Biochemist: The target is rubrerythrin from Caudoviricetes: MEIFKTLLDQVDDEICGAKEYAELALSLKDDSPQLSSMYNDLSKQEYSHIQILHSHLLKVYESLGEQTDIVQNLFDWQNKKLIDGAAHVKTLIDMYK

The starting design is an 81-residue minibinder: SNFSDVLDAFEEIGDDKLLNDAFLLLKKFMDVVDPSLSIDEQLEKIRPKLEKLLKKEGYSPEEISDPIMEIFGKLIPMDRN

Modelled complex:
């Protein structure tokens, strides 16, 4: 259970960081192109971290065995938010091109 | 994190049926609530609905309402982008 909670926090942190970097890249594009490019590179790296961590989160969750209905419902709800957040980050990154 | 805190609170309360009913109430509420409301405003709108649920299930709202409202306060931000 502890490593599951750690992975979940890490996926969420990576989504927040990647979003921040992608937003900075877009906002600095005209005014500070070198910094904009650096933040775009960082956002792409953080996005790949999201994918790696999320894949392992799912594997760890599955390895915990059967959960009660409330835990399963809470995880499904949280996992949808992680997927939607990652998709939002991907959209921001794609807007840079 | 909020999810970790919610899991800890679930374990402390230890009434899976009550928690599942409360979570379903929250999900239905979040489907219709004005998302521009602050978290505090959303909490005040759901409180009477929670208290009605608790009374229907035979709980005293004074005894269990605050822990469940705290859970809602953690879950609502998780529903926001």

Where do they meet?

Structural biologist: On a mostly helical target surface, with Lys5, Leu8, Asp9 and Asp12 from one stretch and Ile70, Leu74, Trp77, Gln78 and Lys81 from another. All structures and binding effects here are computed, not measured.

Biochemist: The binder's Leu19, in helix 2, only grazes target Ile70. Does methionine in place of Leu19 disrupt association?

Structural biologist: No, predicted association is promoted, and this becomes the baseline. Methionine also just grazes Ile70, while binder Asn20 gains target Asp69 and binder Leu7 leaves target Leu74. These shifts don't clearly explain the gain.

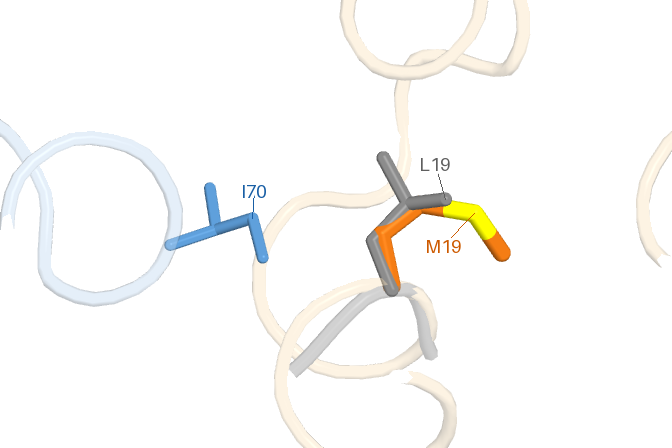
Methionine (orange) in place of Leu19 (gray), with target Ile70 (blue). Throughout, dashed lines are the polar contacts of just the one model drawn; the discussion ignores those that don't recur across predictions.

Biochemist: Binder Ser1 hydrogen-bonds to target Asp9. Give me a call on alanine in its place: keep, cut, or indifferent?

Structural biologist: Indifferent; predicted binding is flat, so serine stays. Alanine makes no lasting contact, and binder Phe3 loses target Phe4. The serine's bond appears dispensable.

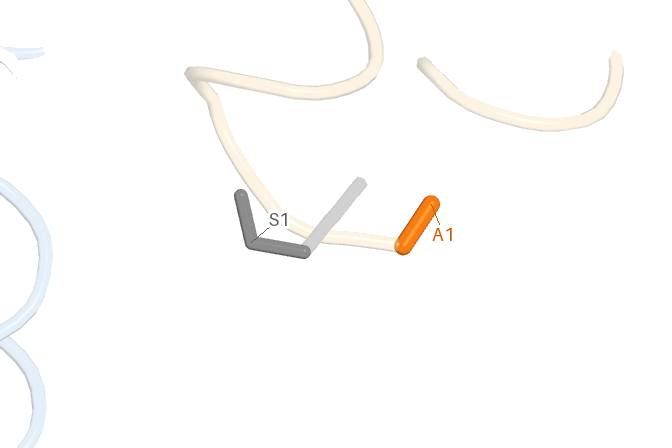
Alanine in place of Ser1, with the old binder laid onto the new pose.

Biochemist: Binder Val6, in helix 1, rests against target Leu74. What verdict would you give tyrosine in its place?

Structural biologist: Unfavourable; predicted binding goes down. No reliable pose emerges, so I can only suggest that the ring is too bulky here.

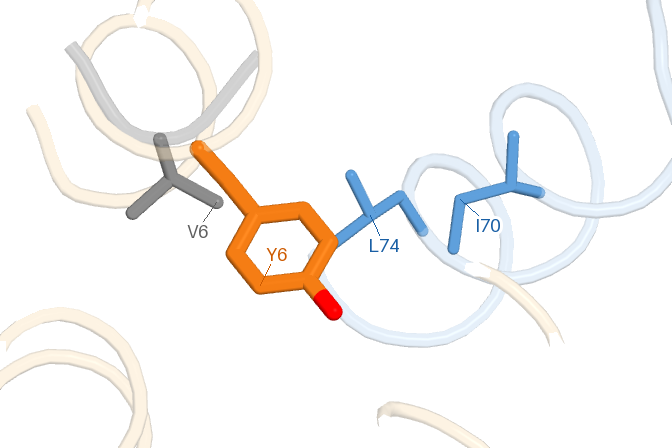
Tyrosine in place of Val6, with target Ile70 and Leu74.

Biochemist: Binder Asp16 touches target Thr68 and Ile70; binder Phe23 meets target Ile70, Asn73, Leu74 and Trp77; binder Asp79 touches target Trp77 and salt-bridges Lys81. What happens with glutamate in place of both aspartates and tyrosine in place of Phe23?

Structural biologist: Binding is expected to fall. The pose is uncertain, and I can't single out one change.

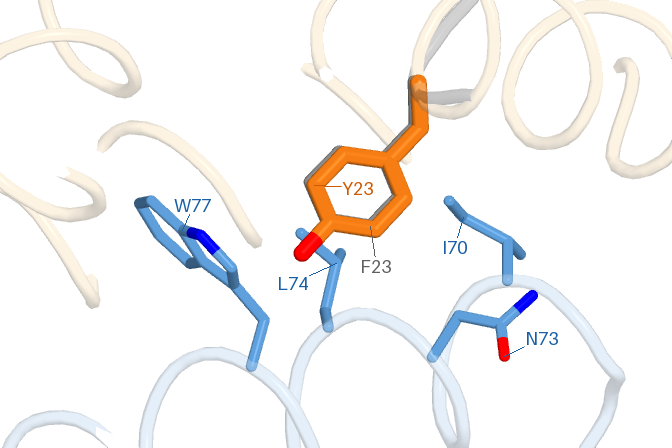
Tyrosine in place of Phe23, laid onto the earlier pose, with target Ile70, Asn73, Leu74 and Trp77.

Biochemist: Does leucine in place of Phe23 alone, facing that same patch, disrupt association?

Structural biologist: Yes, modelled association is disrupted, with no dependable pose. Leucine is still hydrophobic, but probably can't cover what the flat ring spans.

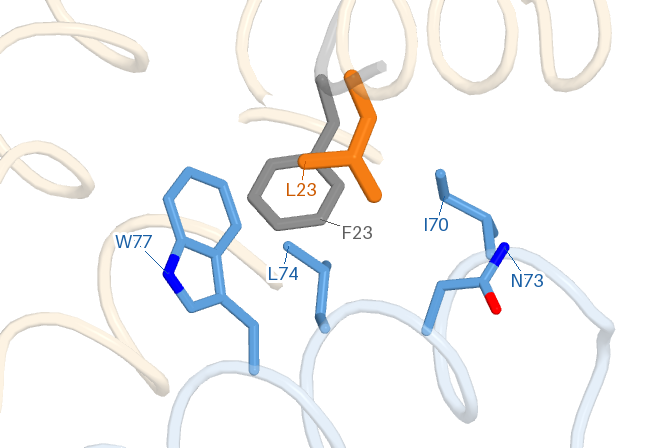
Leucine in place of Phe23, with target Ile70, Asn73, Leu74 and Trp77.

Biochemist: Binder Val32, in helix 2, has no stable target contact, unlike those aspartates. Your call on glutamate in place of Asp16 and Val32, plus tyrosine in place of Asp79?

Structural biologist: Cut; predicted binding worsens. Glu16 keeps target Thr68 but loses Ile70, and Glu32 stays unengaged. Tyr79 keeps target Trp77 but loses Lys81. The missing salt bridge may contribute, though the effects aren't separable.

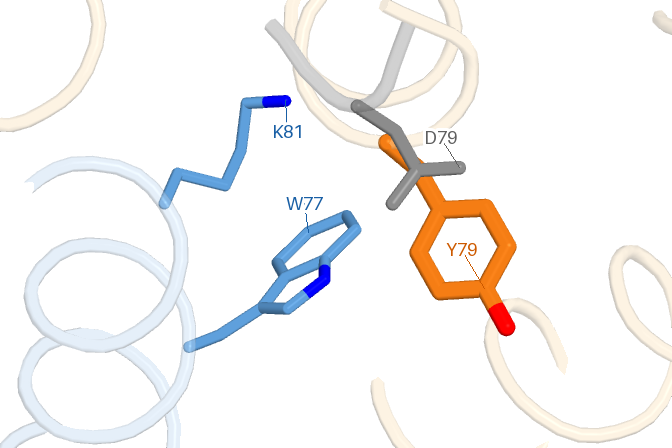
Tyrosine in place of Asp79, with target Trp77 and Lys81.

Biochemist: Back to the binder serine that bonds to target Asp9. What's your verdict on glutamine in place of Ser1?

Structural biologist: Neutral; computed binding is flat, and the baseline stands. Glutamine reaches Asp9 through a backbone hydrogen bond. As with alanine, this terminal side chain seems to matter little.

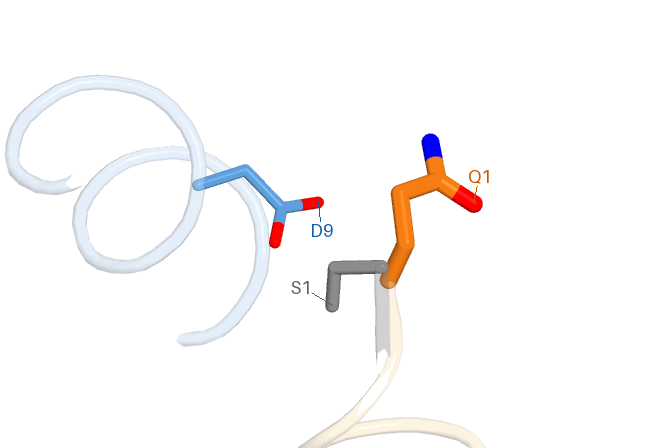
Glutamine in place of Ser1, with target Asp9.

Biochemist: Binder Phe3, in the opening loop, contacts target Phe4, Leu8, Leu74, Phe75 and Gln78. Binder Leu7 now touches target Lys5, and binder Asp79 holds target Trp77 and Lys81. What happens with histidine in place of Phe3, tyrosine in place of Leu7 and asparagine in place of Asp79?

Structural biologist: Predicted binding rises sharply, and all three enter the baseline. His3 touches target Asp12 and makes backbone hydrogen bonds with Asp9 and Gln78. Tyr7 lies against target Phe4, Val71, Leu74 and Gln78, hydrogen-bonding to Gln78 and the Phe75 backbone. Asn79 keeps target Trp77 and hydrogen-bonds to Lys81. Binder Ser4 also gains bonds to target Asp9, and binder Met30 reaches Trp77. Tyrosine's ring and hydroxyl plausibly suit a greasy patch with a polar rim, but no change earns sole credit.

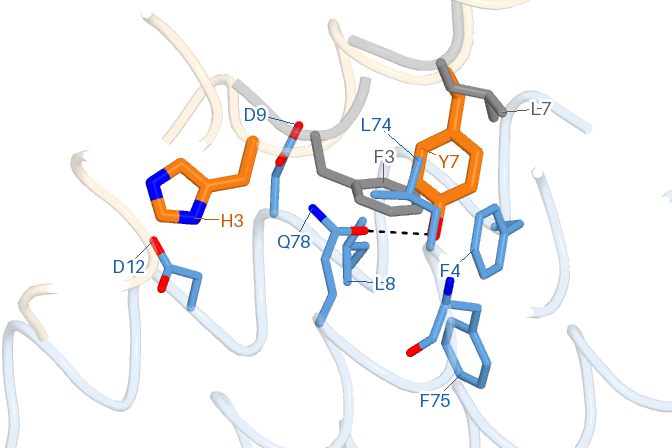
Tyrosine in place of Leu7 and histidine in place of Phe3, with target residues including Phe4, Asp9, Leu74 and Gln78.

Biochemist: Binder Asp16, in helix 2, now touches only target Ile70. Does glutamate in its place disrupt association?

Structural biologist: Yes, predicted association is severely disrupted. Glutamate reaches target Thr68 as well as Ile70, while binder Asn79 loses target Trp77. The longer side chain may shift the binder, but the contacts hardly explain so large a loss.

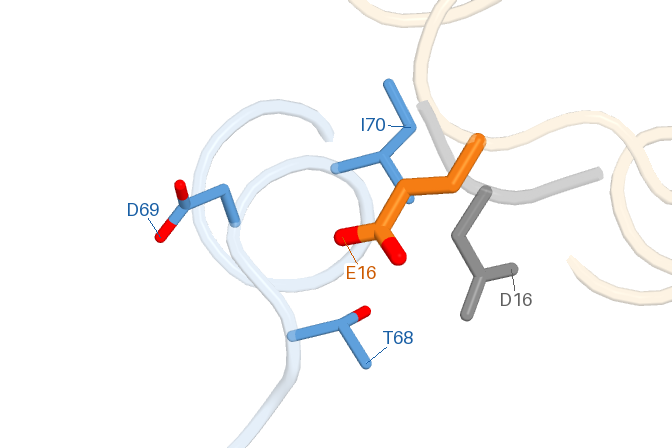
Glutamate in place of Asp16, with target Thr68, Asp69 and Ile70.

Biochemist: Binder His3 engages target Asp9, Asp12 and Gln78. Phenylalanine in place of His3: keep, cut, or indifferent?

Structural biologist: Keep; predicted binding improves, giving a new baseline. The restored phenylalanine retains those contacts and adds target Leu8 and Leu82, which probably prefer its more hydrophobic ring. Binder Met78 gains target Gln78 and binder Arg80 salt-bridges target Asp12, though Tyr7 loses its bond to target Phe75. The earlier gain apparently comes despite histidine.

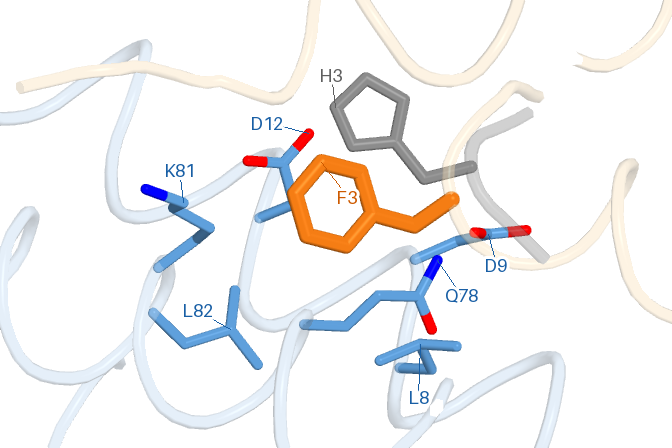
Phenylalanine in place of His3, with target Leu8, Asp9, Asp12, Gln78, Lys81 and Leu82.

Biochemist: Binder Leu75, in helix 4, only brushes target Leu74 and Trp77. Your verdict on tyrosine in its place?

Structural biologist: Strongly unfavourable; predicted binding drops steeply. No trustworthy pose shows why, though there may be too little room for the ring.

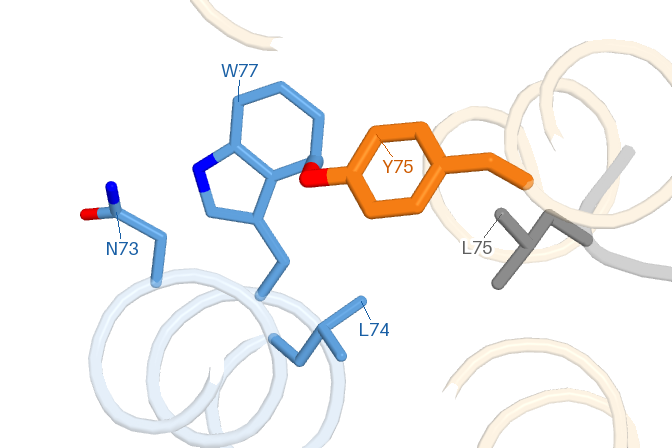
Tyrosine in place of Leu75, with target Asn73, Leu74 and Trp77.

Biochemist: Binder Ser4 touches target Lys5 and bonds to Asp9, binder Asp16 touches target Ile70, and binder Ile71, in helix 4, has no regular target partner. What happens with threonine in place of Ser4, glutamate in place of Asp16 and alanine in place of Ile71?

Structural biologist: Binding is expected to plunge, and the pose is unresolved. Glu16 is costly alone, but this design can't apportion the loss.

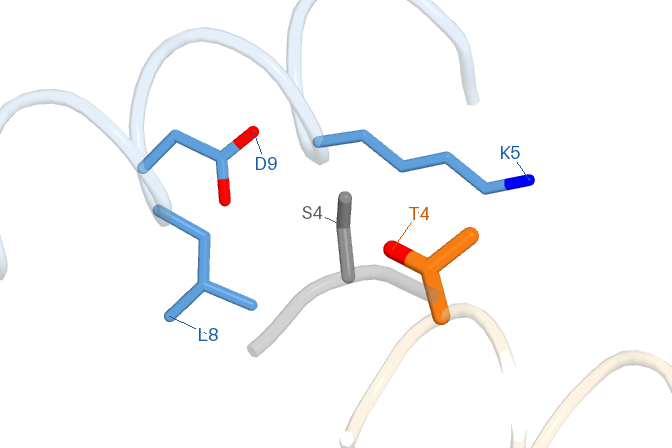
Threonine in place of Ser4, with target Lys5, Leu8 and Asp9.

Biochemist: Binder Asn79, in the closing loop, touches target Trp77 and hydrogen-bonds to Lys81. Does glutamate in its place disrupt association?

Structural biologist: Yes, modelled association weakens. Glutamate touches and hydrogen-bonds to Trp77, but doesn't pair with Lys81 despite its charge. Binder Leu75 gains Trp77, while binder Met78 loses target Gln78 and binder Arg80 loses its salt bridge, suggesting a displaced tail.

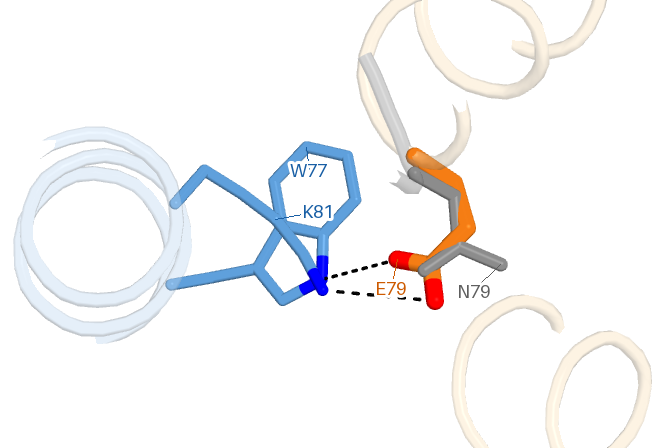
Glutamate in place of Asn79, with target Trp77 and Lys81.

Biochemist: Binder Asn2 skims target Asp9, which Ser4 bonds to, and binder Leu75 skims target Leu74 and Trp77. Your call on valine in place of Asn2, threonine in place of Ser4 and tyrosine in place of Leu75?

Structural biologist: Cut; predicted binding worsens greatly, with no credible pose. Tyr75 might suffice to explain it, but that doesn't clear the other two.

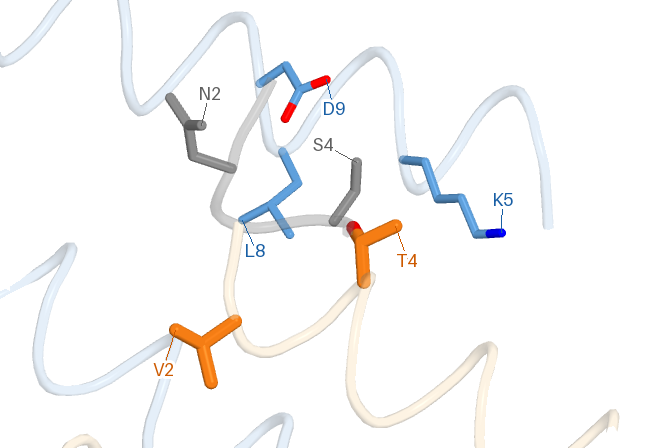
Threonine in place of Ser4 and valine in place of Asn2, with target Lys5, Leu8 and Asp9.

Biochemist: What's the verdict on just threonine in place of Ser4, where helix 1 meets target Lys5 and Asp9?

Structural biologist: Very unfavourable; computed binding falls sharply. Threonine touches target Lys5 and Leu8 but no longer bonds to Asp9. Binder Phe3 loses its Asp9 bond too, and Arg80 its salt bridge, despite new contacts from binder Ser1, Leu75 and Asn79. The extra methyl probably upsets the hydrogen-bond geometry.

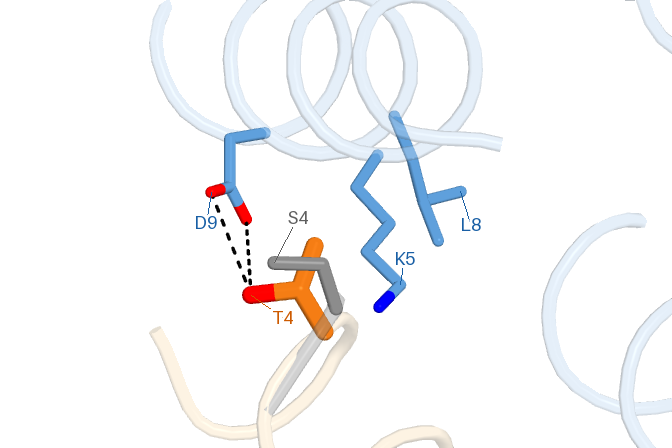
Threonine in place of Ser4, with target Lys5, Leu8 and Asp9.

Biochemist: What happens with only valine in place of Asn2, the binder loop residue that skims target Asp9?

Structural biologist: Predicted binding goes far down. Valine finds no steady partner. Binder Ser1 gains a bond to Asp9, but binder Phe3 trades target Asp12 and its backbone bonds with Asp9 and Gln78 for target Phe4 and Leu74. Asparagine may help shape the loop that positions Phe3.

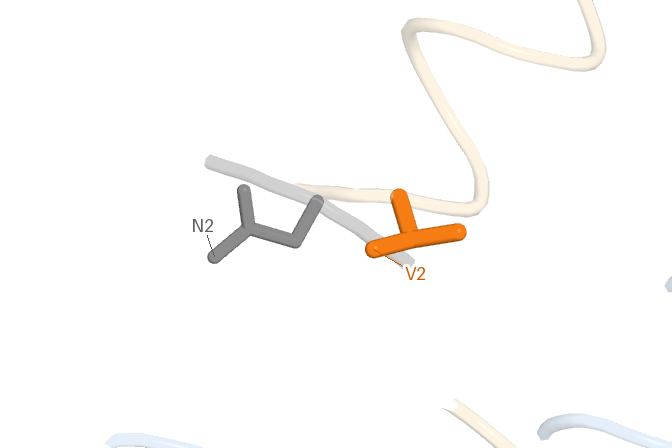
Valine in place of Asn2, with the old binder laid onto the new pose.

Biochemist: Binder Val6 still rests on target Leu74. Does tyrosine in its place disrupt association on this baseline?

Structural biologist: Yes, predicted association suffers heavily. Tyrosine keeps Leu74 and binder Leu75 gains target Trp77, but binder Lys27 and Met30 lose Trp77, and Phe3 loses its backbone bond with target Gln78. Excess bulk would fit the losses on both baselines.

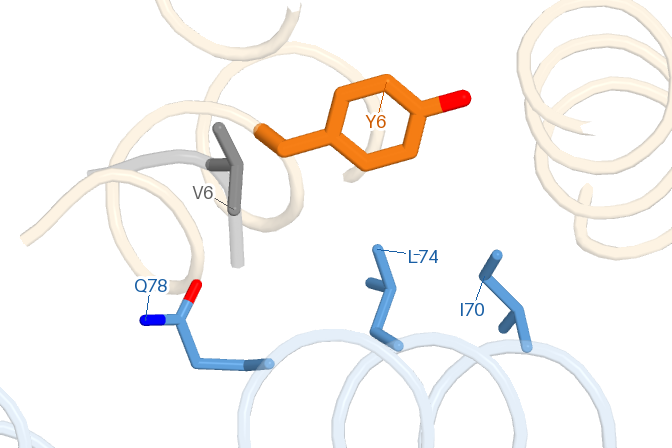
Tyrosine in place of Val6, with target Ile70, Leu74 and Gln78.

Biochemist: Which design comes out best?

Structural biologist: The one with methionine in place of Leu19, tyrosine in place of Leu7 and asparagine in place of Asp79. It has a confidently modelled interface and is predicted to bind far better than the start: SNFSDVYDAFEEIGDDKLMNDAFLLLKKFMDVVDPSLSIDEQLEKIRPKLEKLLKKEGYSPEEISDPIMEIFGKLIPMNRN

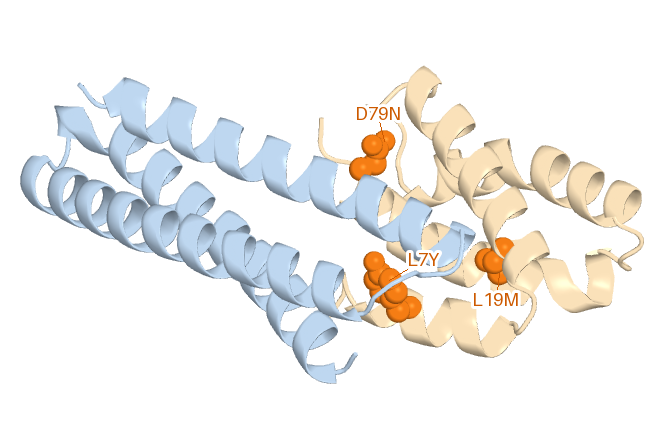
The final complex, with the target pale blue, the binder pale orange and side chains that differ from the start as orange spheres.

Biochemist: So what does this target want from a binder?

Structural biologist: The predictions favour aromatic rings at three binder positions: Phe3 against target Leu8 and Leu82, Tyr7 against target Phe4, Leu8, Val71 and Leu74 with a hydrogen bond to Gln78, and Phe23 spanning target Ile70 to Trp77. Around them, they favour compact polar binder residues: Ser4 for target Asp9, Asn79 for target Lys81, and Asn2 and Asp16 despite their sparse contacts. Binder Asp8 and Arg80 supply salt bridges to target Lys5 and Asp12, though neither is varied here.

Binder position 19 does better with methionine, and position 1 is tolerant. The predictions argue against tyrosine at 6 or 75, valine at 2, threonine at 4, leucine at 23, and glutamate at 16 or 79. Here, even one added carbon can be costly.